Mutations in a minibinder against a deazaflavin-dependent oxidoreductase

The target was a nitroreductase family deazaflavin-dependent oxidoreductase from Nocardiaceae.

Target sequence: MTIIGRVNHLASTHLAGRARAFSRFHQRRKAQGKGKLLDRFFGAPTFLLTVRGRKSGELRSVPLMLTRRGDDIVVCGSNGGSAKPPPWYLNLRDAGKAAVNVDGAQWEVTARNAEGAERDECWKLLNQTYPHFATYQKLTERVLPVVVLERVPVQH

Starting binder sequence: ENIFQELRKMKSPEAAYRKILEMFEKEVEKDKGNFASEEDYQEQLKDARTMAYLIYLNYLREDD

This is the structural model for those sequences.
């Protein structure tokens, strides 16, 4: 069995299974006093974004770096400085909405690109979280998109 | 040098994925003596593998 075949078998779980795995992995690591492995891997706090795939229509989950701006979350579609935007950004741009999971808490958000002075503010916050975003911008001609994720009020 | 620049220099996305998988499995294995049971340890490994797969899918293979 190829690595891809083994991986596909493990990832055949339902979307809810991915969210549970993220939450369990963080909760168990935290309880053991080891901190969050994904935070160490990224070099920044992380959360899980779930967005509809623009081609498939299927929900896609991606771990992203967490940058807070008041009650909002800010993300950057850097794709490591690649000339091509990451698929999760294209999906988010197309859907205009997503779900987020931050430390086990889950809520819906709307997505919009930051422009002008707001983008400058968000860019500073992003680089405080993960200074390599500035490095990525130097590697590409495209202006890296900065997206504000605004919480949708809960309906009761 | 950040981890994503390092991973993108590797021979293939699959090679980078194997490295992430090994990294995550090793971190979980370091704590093996602290798990309540073998089943608990195996479940944590499964979760780590799922997280490595999500990174591979979204950052290295770049599926929609």

All structures and binding effects described here are model predictions, and experiments might show something different.

For binding to the target, K30E was predicted to be very harmful. Binder Lys30, in helix 2, had no stable contact with the target, yet reversing its charge left the binder without a reliably modelled placement. The contacts did not explain the loss, and the starting design remained the incumbent.

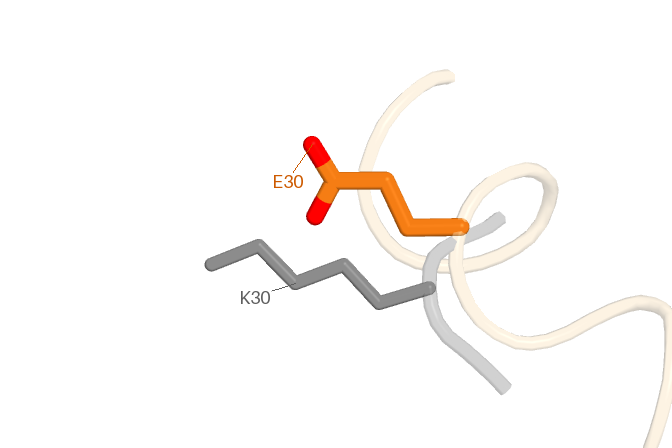
K30E, with the old side chain gray and the new one orange; target residues, blue in other close-ups, are too distant to appear. Each close-up shows one of several predicted models, with close polar atoms joined by dashes; the text counts only contacts that most of the models share.

The N2T mutant was predicted to bind the target better and became the incumbent. In the binder's N-terminal loop, Asn2 had rested against target His132 and Tyr136, hydrogen bonding to the latter, whereas Thr2 lay against target Phe42 and Gly43. Binder Phe4 gained a backbone-to-backbone hydrogen bond with target Phe41, and binder Gln5 a hydrogen bond to target Tyr130, although helix 2 lost polar contacts with target Arg29. Threonine often caps the start of a helix, and here it may have seated helix 1 better against the target's phenylalanines.

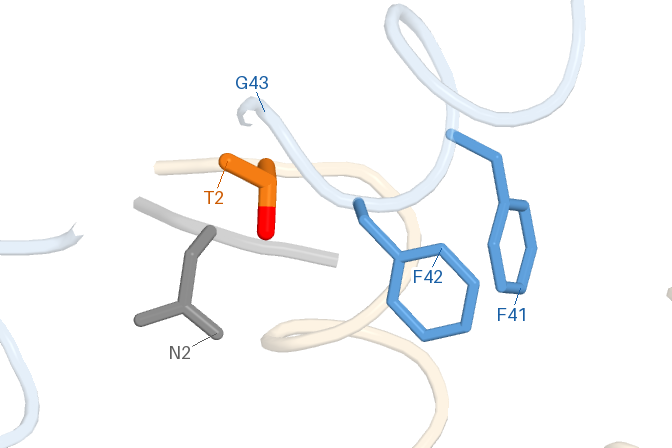
N2T beside target Phe41, Phe42 and Gly43, with the old binder superposed on the new pose.

When R8W+L54F was introduced, the incumbent was predicted to be by far the better binder. Binder Arg8 in helix 1 had grazed target Asn79, Gly80 and Tyr136, and binder Leu54 in helix 3 had leaned on target Ser61. The mutant could not be placed with confidence. Either aromatic ring may have been too bulky for its site, but their effects were not separated.

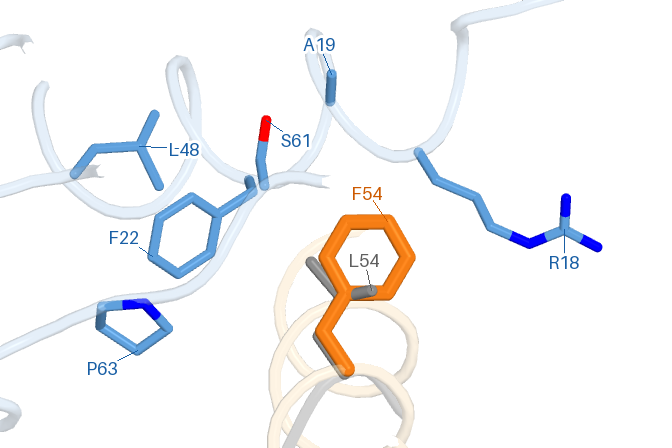
L54F among target Arg18, Ala19, Phe22, Leu48, Ser61 and Pro63.

In the D63K mutant, the modelled interaction with the target was weakened. Asp63, in the binder's C-terminal tail, had only brushed target Lys84, and Lys63 made similarly slight contact with target Pro87. Farther away, the hydrogen bonds gained with N2T disappeared. A positive charge may suit the basic target surface near the tail poorly, and Asp63 was retained.

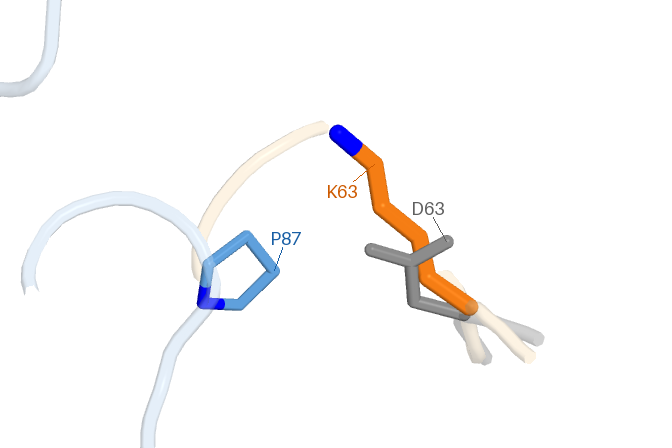
D63K next to target Pro87.

For predicted binding, F35R was inconsequential and was not adopted. Binder Phe35, in the loop between helices 2 and 3, had no persistent target contact in the incumbent, and Arg35 scarcely reached target Ala31. A salt bridge appeared between binder Asp31 and target Arg28 without evident benefit. The position seemed peripheral in this pose.

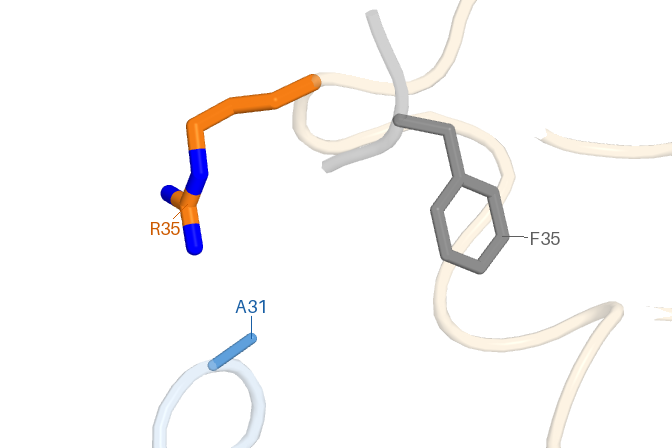
F35R near target Ala31, with the old binder superposed on the new pose.

The F24W mutant was dropped, as it was expected to bind the target far worse. Binder Phe24 in helix 2 had nestled among target Phe25, Leu37, Leu38 and Phe41, and no dependable pose emerged with tryptophan. This hydrophobic patch probably fitted a plain phenyl ring better than the larger indole with its polar NH.

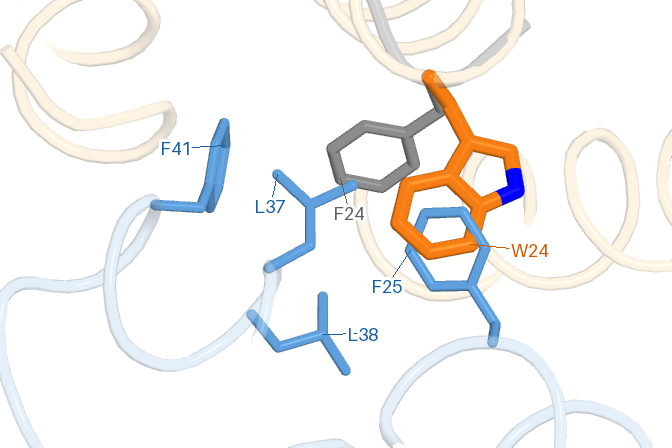
F24W superposed on the earlier pose, with target Phe25, Leu37, Leu38 and Phe41.

With F4L+E62G in place, the incumbent was outperformed in predicted binding, and both mutations were carried forward. Binder Leu4 in helix 1 gave up the phenylalanine's contact with target Met65 but kept the packing against target Phe41 and Phe42 and the backbone hydrogen bond, so these did not require an aromatic ring. In the binder's tail, Glu62 had lacked a steady partner, and Gly62 lightly touched target Pro87. Binder Arg8 also gained a hydrogen bond to target Asn79. A better fit of leucine or a more flexible tail could have contributed, but neither mutation was tested alone.

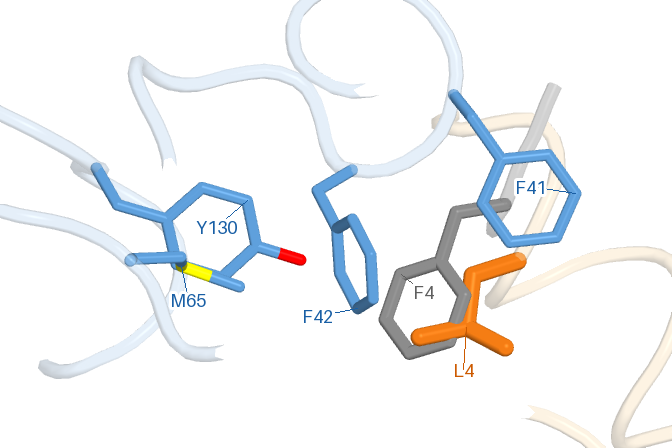
F4L with target Phe41, Phe42, Met65 and Tyr130.

When K30E was made again, now in the new incumbent, the computed interaction with the target was preserved. Binder Lys30 had sat near the target's own Lys30, whereas Glu30 avoided that pairing of like charges and grazed target Lys34. New salt bridges joined binder Glu27 to target Arg40 and binder Asp31 to target Arg29, without net gain. The mutation was not kept, but the contrast with its earlier result suggested that its effect depended on the rest of the binder.

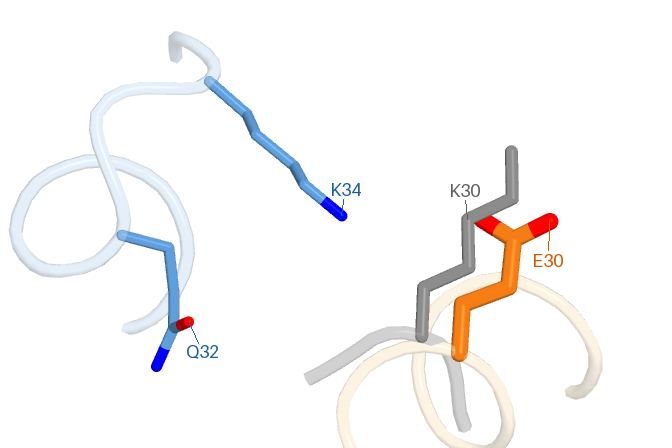
K30E near target Gln32 and Lys34.

For binding to the target, D63R was computed to be harmful and was rejected. Binder Asp63 had just reached target Pro87, while Arg63 found no lasting partner, and neighbouring binder Asp64 lost its salt bridge to target Arg54. Together with D63K, this suggested that a positive charge was unfavorable at this point in the tail.

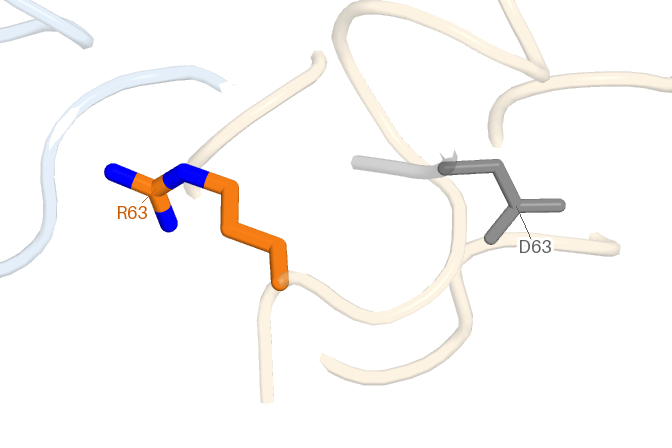
D63R, with the old binder superposed on the new pose and no target residue near enough to draw.

The E27Q mutant brought neither gain nor loss in predicted binding and was set aside. Binder Glu27 in helix 2 had formed a salt bridge with target Lys30 and a backbone hydrogen bond to target Arg28, while lying against target Leu37. Gln27 kept only the leucine contact. The pose shifted, returning binder Thr2 to the site at target His132 and Tyr136 and breaking the backbone bond of binder Leu4. The charge at position 27 thus appeared dispensable.

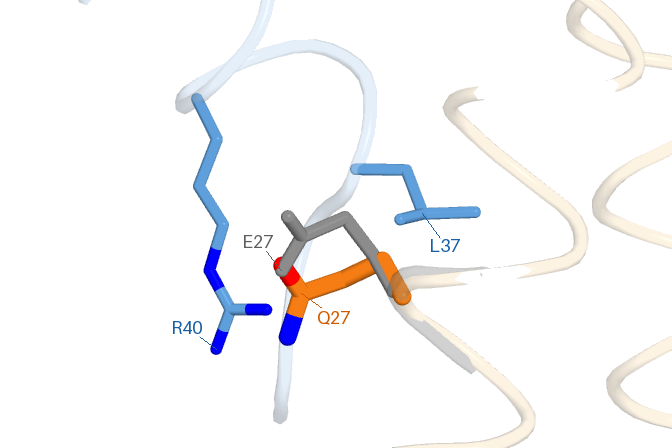
E27Q with target Leu37 and Arg40, the old binder superposed on the new pose.

Once E43A+D64I was made, the incumbent remained much the better binder in the predictions. Binder Glu43 in helix 3 had formed a salt bridge with target Arg24, which Ala43 hardly reached. In the binder's tail, Asp64 had paired with target Arg54 and Lys55, whereas Ile64 only skimmed target Arg60 and Pro87. Removing acids that faced basic patches was a plausible cause, although the loss could not be assigned to either mutation.

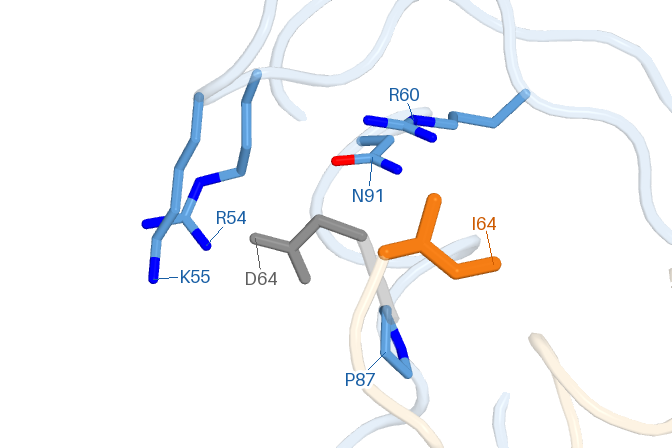
D64I with target Arg54, Lys55, Arg60, Pro87 and Asn91.

In the I20P mutant, the predicted interaction with the target was greatly weakened. Binder Ile20 had pressed against target Phe41, and the mutant had no credible bound pose. Proline lacks the backbone NH needed within a helix, so it probably distorted helix 2 as well as removing a hydrophobic contact. Ile20 was retained.

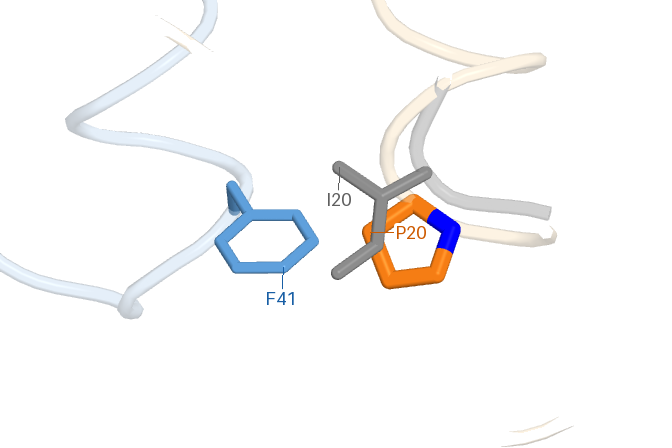
I20P superposed on the earlier pose, beside target Phe41.

For modelled binding, Y17D was severely harmful and was discarded. Binder Tyr17 in helix 2 had no consistent target contact, so lost contacts did not explain why the mutant could not be reliably positioned. A short, charged side chain in place of a large aromatic one may have destabilized the binder's own fold.

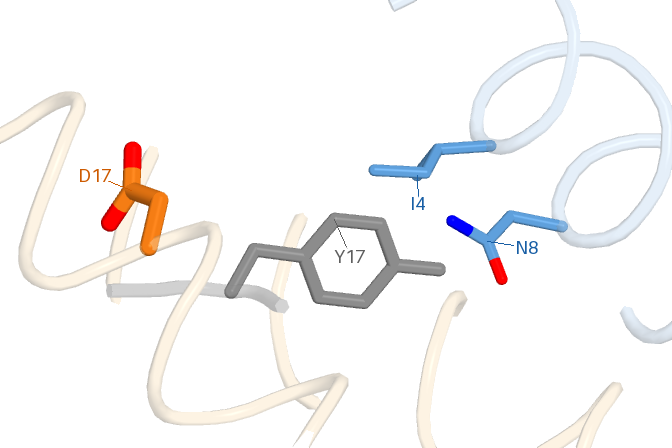
Y17D superposed on the earlier pose, with target Ile4 and Asn8.

The F24Y+E27I mutant was predicted to bind the target far worse and was dropped. Binder Phe24 and Glu27 had both contacted target Leu37 from adjacent turns of helix 2, and no trustworthy pose was found after their replacement. Burying a hydroxyl in the hydrophobic patch may have been costly, consistent with the sensitivity seen for F24W, but isoleucine at position 27 could also have been responsible.

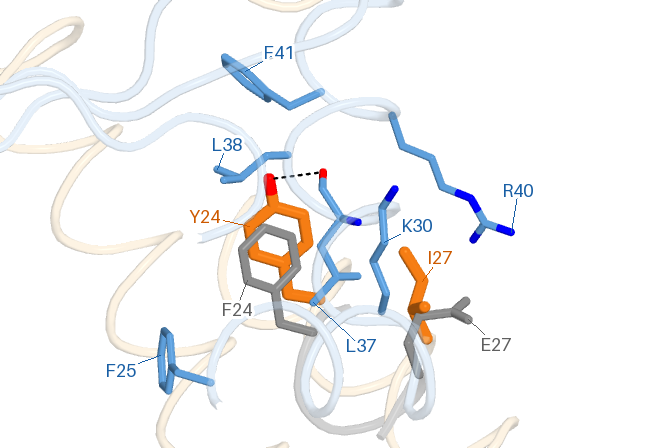
F24Y+E27I with target Phe25, Lys30, Leu37, Leu38, Arg40 and Phe41.

When L4M was introduced, the incumbent was expected to be the better binder and was kept. Binder Met4 still lay against target Phe41 and Phe42 but lacked leucine's backbone hydrogen bond, and binder Phe24 lost contact with target Phe25. Flexible methionine may have held the start of helix 1 less precisely than leucine did.

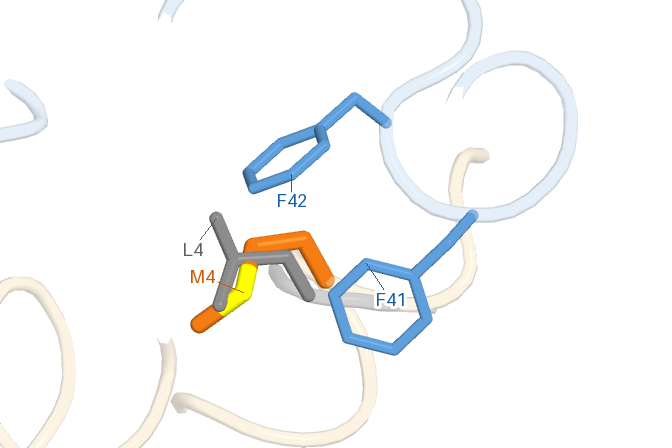
L4M against target Phe41 and Phe42.

In the E27Y+R61K mutant, the modelled interaction with the target was preserved. Binder Tyr27 replaced the glutamate's salt bridge with broader packing across target Phe25, Arg28, Lys30 and Leu37, and hydrogen bonded to the backbone of target Arg28. Binder position 61 in helix 3 made no steady contact as arginine or lysine. Binder Asp64 lost its salt bridges, which may have offset the added packing. Neither mutation was carried forward.

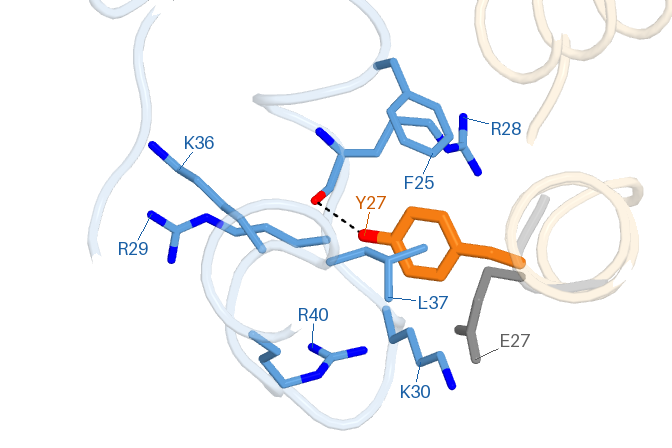
E27Y among target residues including Phe25, Arg28, Lys30 and Leu37.

For binding to the target, R8Y+A48V was predicted to be harmful and was not adopted. Binder Tyr8 only grazed target Asn79, to which arginine had hydrogen bonded, while binder Val48 in helix 3 met target Phe25 as alanine had. Binder Thr2 left target Phe42, and binder Leu4 lost its backbone bond. Either the lost polar contact or crowding by valine, a poorer helix former, could have accounted for the decline.

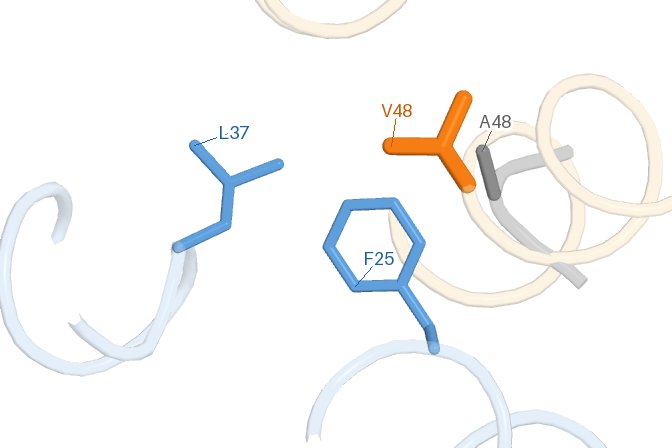
A48V with target Phe25 and Leu37.

The Q44M mutant was computed to bind the target better and became the incumbent. Binder Gln44 in helix 3 had made only marginal contact with target Arg28, whereas Met44 settled against target Phe22 and Phe25. The pose shifted: binder Phe24 exchanged target Phe25 for Phe22, binder Ile3 reached target Arg40, and binder Glu27 paired with target Arg29, while helix 2 lost its polar contacts with target Arg28. A pliable nonpolar side chain probably suited these aromatic rings better than an amide did.

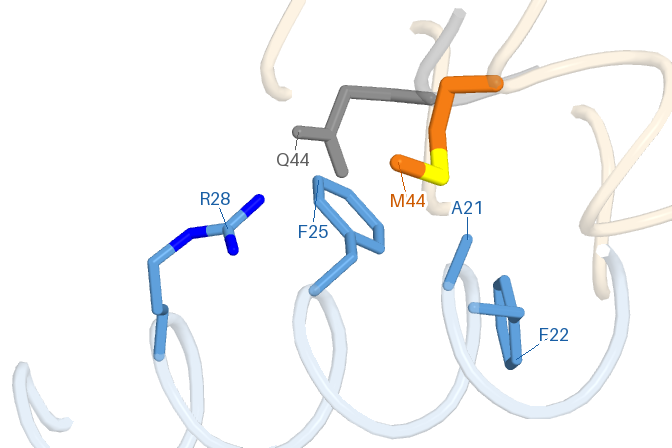
Q44M with target Ala21, Phe22, Phe25 and Arg28.

The best design overall was N2T+F4L+Q44M+E62G. It was predicted to bind far better than the starting design, and its interface was modelled with confidence.

Final binder sequence: ETILQELRKMKSPEAAYRKILEMFEKEVEKDKGNFASEEDYQEMLKDARTMAYLIYLNYLRGDD

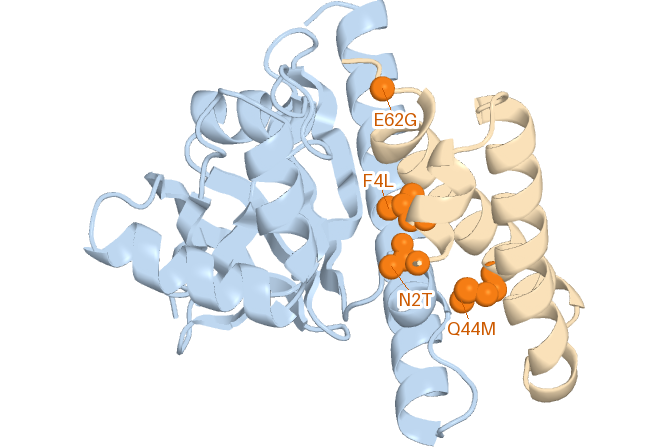
The final complex, with the target pale blue, the binder pale orange and the side chains that differ from the start as orange spheres.

Taken together, the predictions favored a binder that covered the target's exposed phenylalanines with well-fitted nonpolar side chains. Binder Ile3, Leu4, Leu7, Ile20, Met23, Ile55 and Tyr59 gathered around target Phe41 and Phe42, while binder Val28, Phe35, Met44, Ala48 and Met51 covered target Phe22 and Phe25. Binder Phe24 spanned both patches. Many of these positions were never varied, but single mutations in the binder favored threonine over asparagine at 2, leucine over methionine at 4, phenylalanine over tryptophan at 24, and methionine over glutamine at 44.

Around this core, the favored design presented acids to a basic rim. Binder Glu43 and Asp47 paired with target Arg18, binder Glu27 and Asp31 with target Arg29, and binder Asp64 with target Arg54 and Lys55, although binder position 27 also tolerated a neutral residue. The predictions disfavored a positive charge at binder position 63, proline at 20 and aspartate at 17. They also argued against the combinations R8W+L54F, R8Y+A48V and F24Y+E27I, and against removing the acids at binder positions 43 and 64 together.